# Shaping a minibinder for a YCII-related domain

The target was a YCII-related domain-containing protein from the Terrabacteria group.

Target sequence: MPDRLESRKVIQDFGRPVGLTLYVVTSVAQGLDAVQAHIEDHLGYLRELEDRGVLFAAGPLWTDDGDYFEGDGLLIYRAGSVVEAQAIADADPMHTSGARTYRIRPWFVHDGTIANRLS

Starting binder sequence: SEEERRALLRELARLERVYRRAQRDLEEAQGSGDFTGEAYAGFKKALTAMVYDRTLRRLRAVS

Predicted complex (target, then binder):
């Protein structure tokens, strides 16, 4: 038996019938030269997403010690579904070029200063 | 090698063009009060400058 619960029932049981699911993209660089080669197109794409209200947040990720940049990024989208969010990530020039590869996960914003302002 | 050296020289020229464009974008954003544009242009400028320096060091190492 899988060790899992349905996400919609988890949300339902929190007593917050309206909430915000965001789509968290962890984007891993193949190298700094590749990232630099596509940075202009990437930032243009992010500006378009921001103008459409799709880009909740984005920025570089450091190494685990916080001391170095290896080209990695974190992006967070507002989207209507995981399929829509995957299409947004697939269209990013960093991902179309192969300069970065990504993983995408839906994230239900439940707690914290930001959650209080979204509900 | 001479092929490697020529490739690095082409890359330095490309990086310089991107840097100049980023500087113009930064000045335009600052002049218009575009905070988002300023952040994007600043990051592009800084990243390009750092990669330029790395590429220049590689050129010196093979020259």
């Amino acid at each position: 038996m899988p060790d899992r619960l349905e996400s919609r029932k988890v949300i339902q049981d929190f007593g917050r019938p309206v909430g915000l699911t965001l789509y968290v993209v962890t984007s891993v660089a193949q190298g700094l030269d590749a990232v630099q080669a596509h940075i202009e197109d990437h930032l243009g794409y992010l500006r378009e997403l921001e103008d459409r209200g799709v880009l909740f947040a984005a920025g570089p990720l450091w190494t685990d010690d916080g001391d170095y940049f290896e080209g990695d990024g974190l992006l967070i989208y507002r989207a209507g579904s995981v399929v829509e969010a995957q299409a947004i990530a697939d269209a990013d020039p960093m991902h179309t070029s192969g300069a970065r590869t990504y993983r995408i996960r839906p994230w239900f914003v439940h707690d914290g200063t930001i959650a209080n302002r979204l509900s | 090698s001479e092929e490697e050296r020529r490739a690095l020289l082409r890359e330095l020229a490309r990086l310089e063009r991107v840097y100049r464009r980023a500087q113009r974008d930064l000045e335009e954003a600052q002049g218009s009060g575009d905070f988002t544009g300023e952040a994007y242009a600043g990051f592009k400028k800084a990243l390009t400058a750092m990669v330029y320096d790395r590429t220049l060091r590689r050129l010196r190492a093979v020259s």

Every structure and binding change described here was predicted by computation, and none was measured.

## Along the binder's second helix

With E11D, L47K and R54P, predicted binding fell sharply below that of the starting design, which remained the template for further mutations. The binder's Leu47 had rested against target Gln36 and Ile39, and its Arg54 against target Leu32, while its Glu11 only grazed the target. The variant could not be placed reliably. A charge beside hydrophobic Ile39 and a proline inside a helix were both plausible causes.

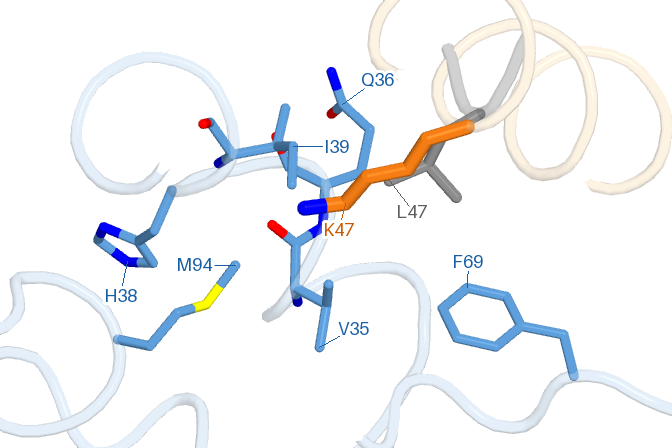
L47K overlaid on the template's pose near target Gln36, Ile39 and Phe69, with the old side chain gray, the new one orange and target residues blue. Dashes in these pictures mark polar contacts in a single prediction; the text goes by what most predictions agree on, which may be fewer bonds.

Once Y40Q and G42S were made, the binder was predicted to grip more tightly than the template. Its Tyr40 had lain against target Leu43, Leu46 and Arg47 and hydrogen-bonded to Glu50. The slimmer glutamine still touched Leu43 and hydrogen-bonded to that residue's backbone, which may have suited the site better. Binder position 42 made no lasting contact as either residue, though serine may have steadied the helix. Elsewhere, binder Val18 lost its contact with target Glu40, and binder Asp25 came close to that same acid. This variant became the template.

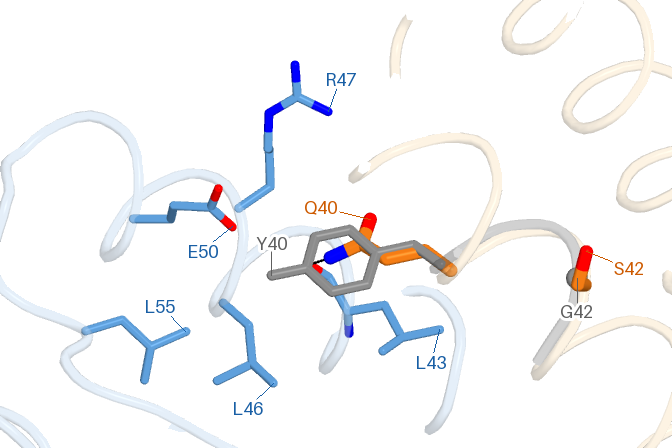
Y40Q and G42S, with target Leu43, Leu46, Arg47 and Glu50.

## Around the target's Glu40 and Leu43

Adding D25K and A46S left the template as by far the better predicted binder. The earlier contacts did not explain this: binder Asp25 had faced a like charge in target Glu40, which lysine should have relieved, and binder Ala46 had no regular partner. With no dependable model of the new complex, neither mutation could be singled out.

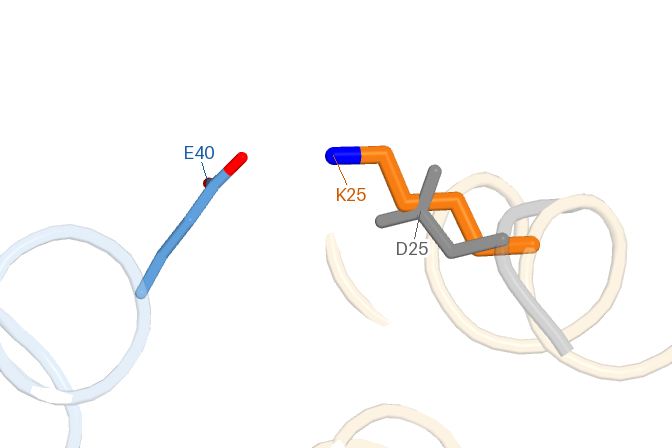
D25K beside target Glu40.

For the V18S, Q30E and K44H variant, computed binding improved. Binder Val18 had only brushed target Gln36, whereas serine's hydroxyl formed a hydrogen bond with it. Binder His44 kept the lysine's packing against target Ile39 and Glu40 but gave up the salt bridge to Glu40, and binder position 30 stayed out of the interface. The new hydrogen bond was a plausible contributor, though it was not tested alone. All three mutations joined the template.

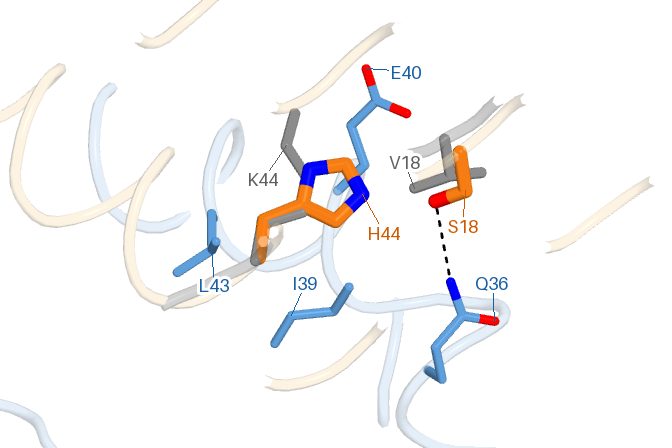
K44H and V18S, with target Gln36, Ile39, Glu40 and Leu43.

Predicted binding went down steeply with T36G, Q40F, F43M and H44E, and no clear binding position emerged. Glycine removed the binder's Thr36 side chain, which had touched target Arg47 and hydrogen-bonded to Glu50. Phenylalanine lacked the hydrogen-bonding amide of binder Gln40, and methionine replaced the Phe43 ring that had nestled against target Ile39, Pro60 and Phe69. The binder's new Glu44 may also have repelled target Glu40.

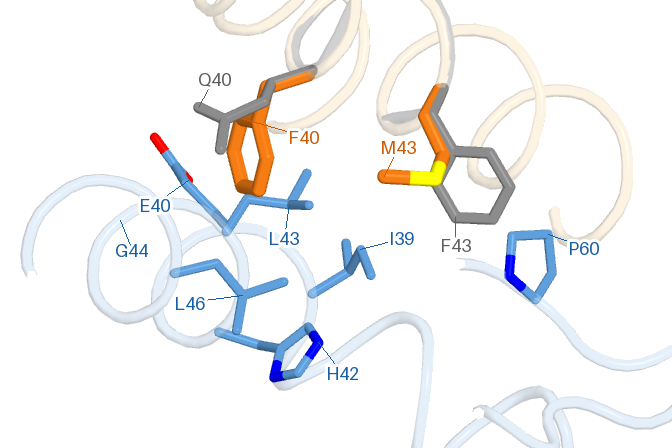
F43M and Q40F overlaid on the template's pose, near target Ile39, Leu43 and Pro60.

With S18A, R21E and L47M in place, the modelled grip was much looser than the template's. Alanine could not repeat the hydrogen bond from binder Ser18 to target Gln36, and glutamate reversed the charge of binder Arg21, a salt-bridge partner of target Glu40. Methionine may also have fitted target Gln36 and Ile39 less snugly than leucine, but the variant's own contacts were uncertain.

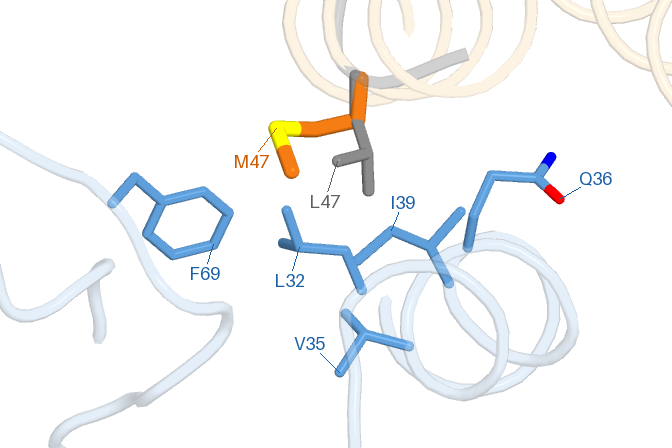
L47M superimposed on the template's pose, near target Val35, Gln36 and Ile39.

## The Ile39 patch and neighboring Gln36 on the target

Against a variant carrying L15F, Q40M and F43S, the template was predicted to bind far better. Binder Leu15 had leaned on target Gln36, and binder Gln40 had bonded to the backbone of target Leu43, which a methionine side chain could hardly do. No trustworthy arrangement was found, but small, polar serine seemed a poor substitute for a ring covering target Ile39, Pro60 and Phe69.

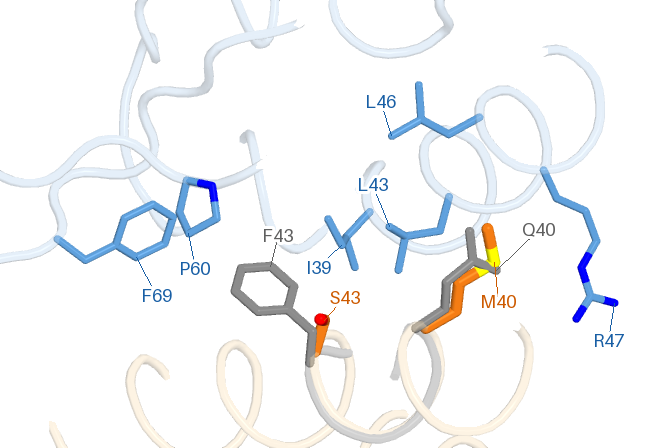
Q40M and F43S, with target Ile39, Leu43, Pro60 and Phe69.

For Q40V, F43Y, R54K and R58E, predicted binding deteriorated badly. Binder Tyr43 touched target Ile39 and Leu43 but no longer Pro60 or Phe69, suggesting that the added hydroxyl fitted the patch poorly. Binder Val40 still met target Leu43 without the backbone bond, and binder Thr36 lost its bond to target Glu50. At binder position 54, lysine traded contact with target Leu32 for a salt bridge to Asp33, while R58E removed the existing bridge to that aspartate.

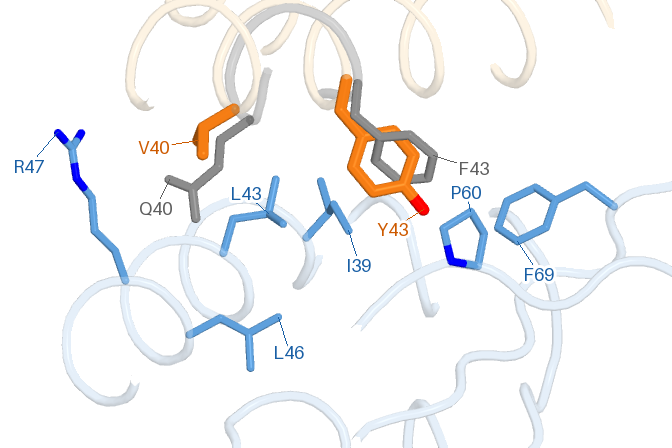
F43Y and Q40V among target Ile39, Leu43, Pro60 and Phe69.

R14N, F43Y, T48N and R54M sent computed binding far down. The binder's Arg14 and Thr48 had each hydrogen-bonded to target Gln36, with Arg14 also touching target Ala37, and its Arg54 had lain against target Leu32. Asparagine can form hydrogen bonds too, but perhaps lacked the reach or geometry, and tyrosine again brought a hydroxyl to the hydrophobic patch. The complex was too uncertain to check either idea.

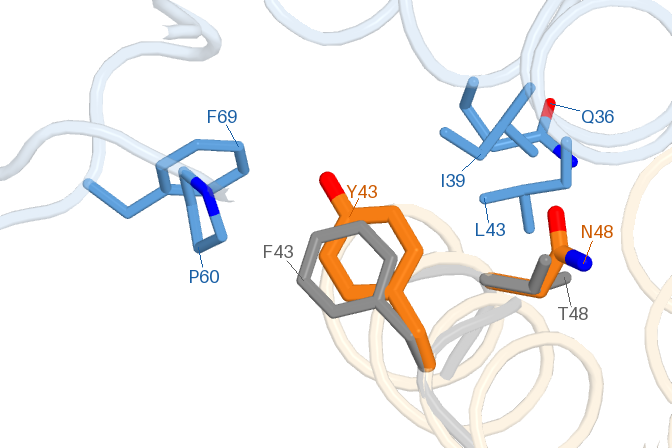
F43Y and T48N overlaid on the template's pose, near target Gln36, Ile39 and Phe69.

Once R14Y and L15R were introduced, the binder was expected to hold on much more loosely, and it had no well-defined position. Both original residues had contacted target Gln36, Arg14 through a hydrogen bond and Leu15 through packing. A rigid ring may have been unable to follow the arginine's path, while the new arginine put a charge where a compact hydrophobic group had been.

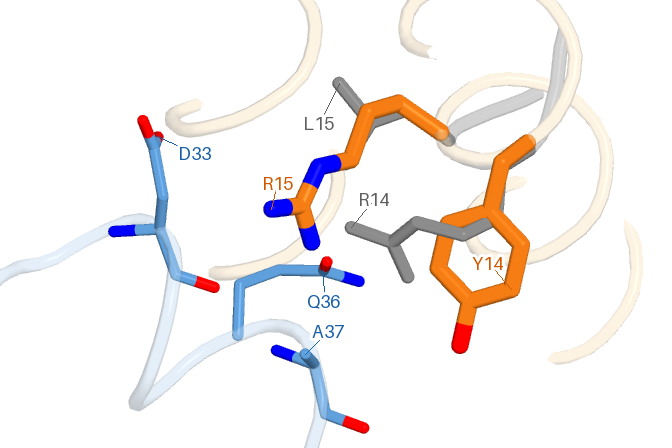
R14Y and L15R laid over the template's pose, beside target Asp33, Gln36 and Ala37.

Q40A, F43M and L47S left the template well ahead in predicted binding. Alanine removed the side chain that had bonded to the backbone of target Leu43. The other mutations altered binder Phe43 and Leu47, which had both pressed on target Ile39. Thinner hydrophobic cover was a reasonable explanation, although the new contacts could not be established.

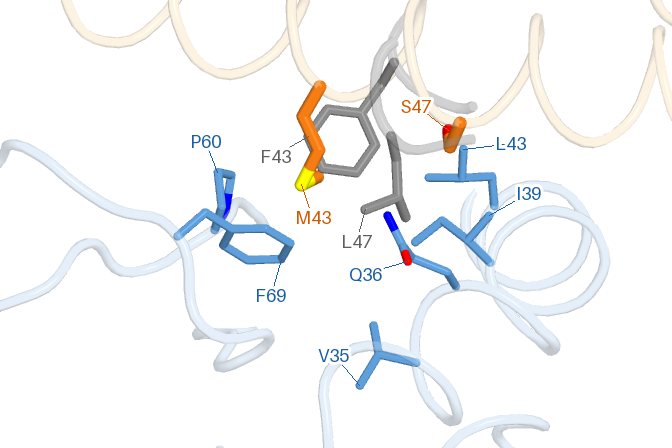
F43M and L47S, with target Gln36, Ile39, Pro60 and Phe69.

For the F43M and T48I variant, modelled binding worsened greatly, with no settled fit to the target. Isoleucine is branched like threonine but lacks the hydroxyl available to binder Thr48 for bonding to target Gln36. Methionine is hydrophobic but offers no flat ring to target Pro60 and Phe69. Hydrophobicity alone was apparently not enough at one or both positions.

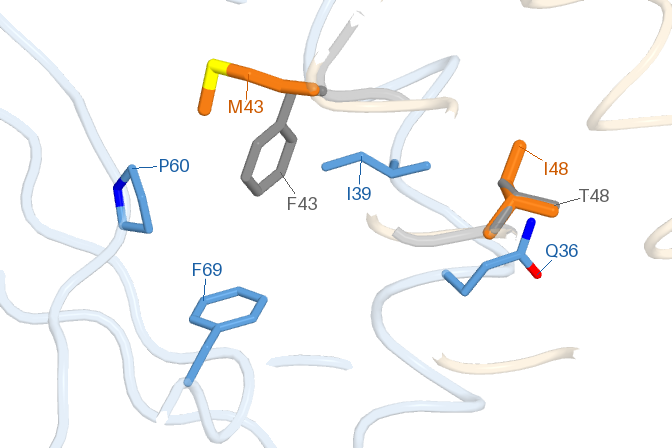
F43M and T48I overlaid on the template's pose, near target Gln36, Pro60 and Phe69.

Predicted binding dropped heavily with D25K, T36W and F43V. The binder shifted on the target, and its Val43 made no sustained contact where phenylalanine had reached target Ile39, Pro60 and Phe69. Binder Trp36 kept a hydrogen bond to target Glu50 and rested against it instead of Arg47. Binder Lys25 only skimmed target Glu40, and binder Arg14 slipped off target Ala37. The vacated hydrophobic patch seemed the likeliest cause.

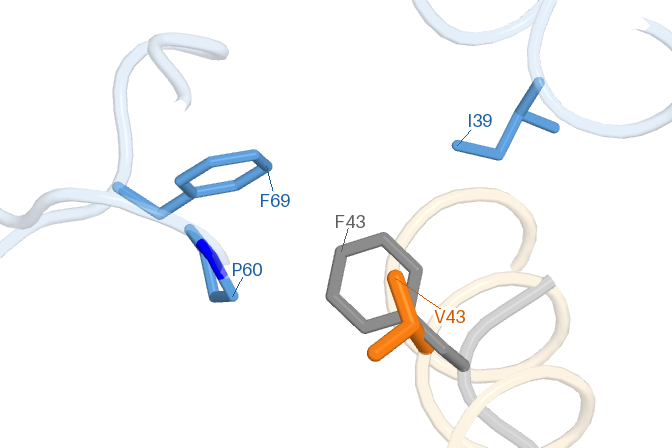
F43V with target Ile39, Pro60 and Phe69.

After Q40Y and T48Y, the computed grip was far weaker than the template's, and the binder's placement was unclear. The mutations replaced side chains that had hydrogen-bonded to the target's Leu43 backbone and Gln36, respectively. Tyrosine had been accommodated at binder position 40 in the starting design, so suspicion fell more on the bulky ring at 48, which may have crowded Gln36.

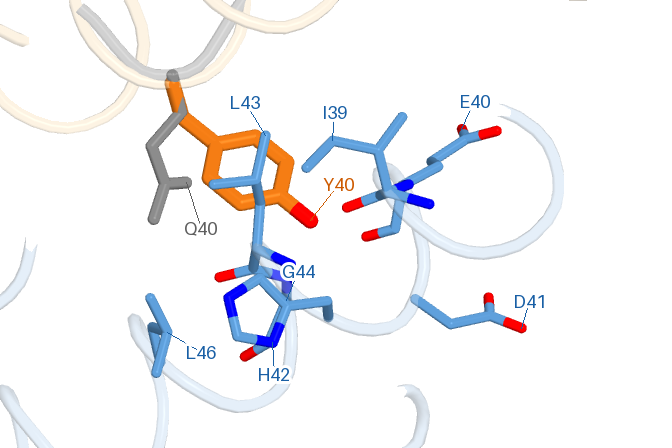
Q40Y superimposed on the template's pose, near target Glu40, Leu43 and Leu46.

## The charged edges of the site

When R14K, L15V and R58G were tried, the template remained much the stronger predicted binder. Lysine kept the charge at binder position 14 and valine kept position 15 hydrophobic, but both had less reach toward target Gln36. Glycine removed the salt bridge from binder Arg58 to target Asp33 and may have loosened the helix. No reliable complex was available to weigh these effects.

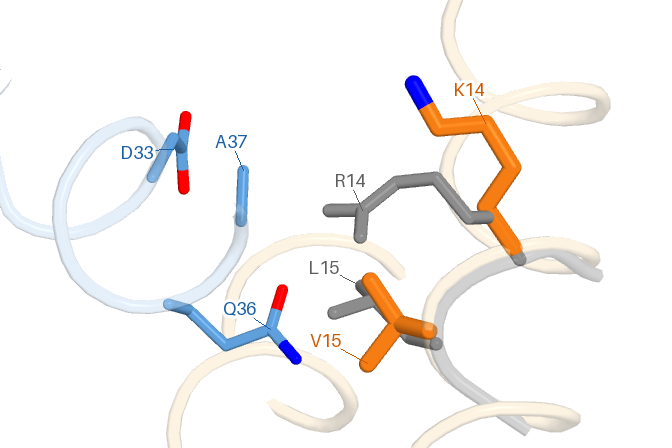
R14K and L15V overlaid on the template's pose, beside target Asp33, Gln36 and Ala37.

For D34W, F43M, V51Y and R54M, expected binding declined severely, leaving the new contacts unresolved. Tryptophan could not replace the salt bridge from Asp34, in the binder's loop, to target Arg47. Tyrosine may have been too large where binder Val51 met target Leu32 and Gln36. The binder also gave up its Phe43 ring and the arginine that had lain along target Leu32.

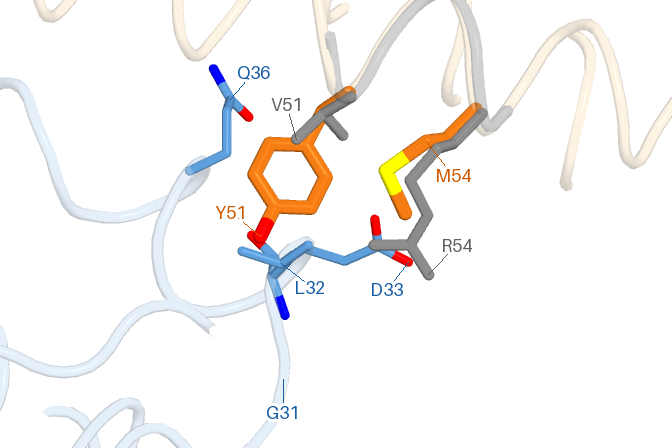
V51Y and R54M laid over the template's pose, near target Leu32, Asp33 and Gln36.

With R14M, D34E and T48N, modelled binding fell a long way, and no convincing arrangement appeared. Methionine could not reproduce the hydrogen bond from binder Arg14 to target Gln36, and asparagine reshaped another of that glutamine's partners, binder Thr48. Glutamate preserved the loop's negative charge, though its extra length may have misaligned the bridge to target Arg47.

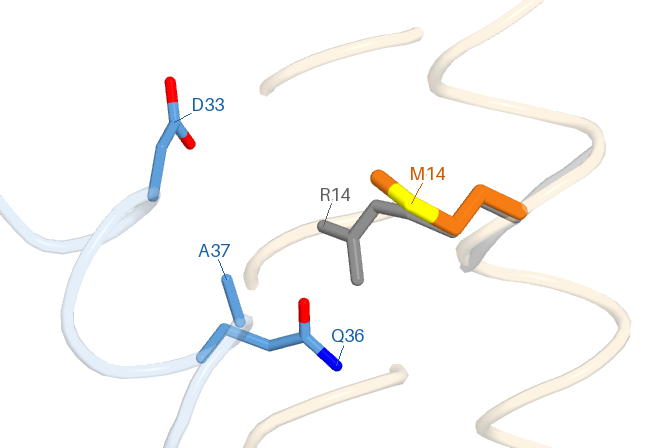
R14M overlaid on the template's pose, beside target Asp33, Gln36 and Ala37.

Once R24E, D25K, E28A and E38I were made, the binder was predicted to hold the target more tightly than the template did. Where binder Asp25 had faced a like charge, Lys25 lay against target Glu40 and formed a salt bridge. Binder positions 24, 28 and 38 had no persistent target contact before or after. Elsewhere, binder Thr36 gained packing against target Glu50, and binder Arg54 gained a bridge to target Asp33. Turning repulsion into attraction probably helped, but D25K had also appeared in two much poorer variants, so its companions evidently mattered. All four mutations were kept.

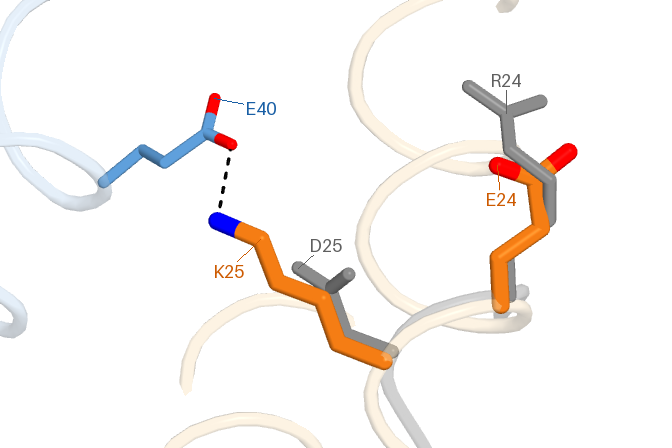
D25K and R24E, with target Glu40.

## What this target wants from a binder

That variant was the best overall, with far better predicted binding than the starting design. It carried V18S, R24E, D25K, E28A, Q30E, E38I, Y40Q, G42S and K44H.

Final binder sequence: SEEERRALLRELARLERSYRRAQEKLEAAEGSGDFTGIAQASFHKALTAMVYDRTLRRLRAVS

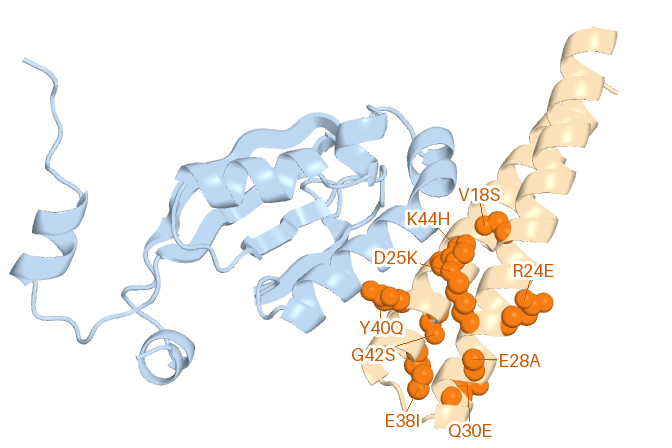
The whole final complex, with the target pale blue, the binder pale orange and side chains that differ from the start as orange spheres.

The predictions favored a hydrophobic center, with binder Phe43 against target Ile39, Pro60 and Phe69, supported by binder Leu47 and His44. Around target Gln36, they favored hydrogen bonds from binder Arg14, Ser18 and Thr48, framed by the aliphatic Leu15 and Val51. Glutamine suited binder position 40, where it reached the backbone of target Leu43, and binder Thr36 supplied a hydrogen bond to target Glu50.

At the edges, they favored complementary charges: binder Arg21 and Lys25 facing target Glu40, binder Arg54 and Arg58 facing target Asp33, and binder Asp34 facing target Arg47.

They argued against replacing binder Phe43, even with tyrosine or methionine, and against polar residues at 47, bulky rings at 48 or 51, proline within the second helix, and acids facing target Glu40 or Asp33. Because every variant combined mutations, these preferences were inferred from patterns, with the case for Phe43 recurring most often.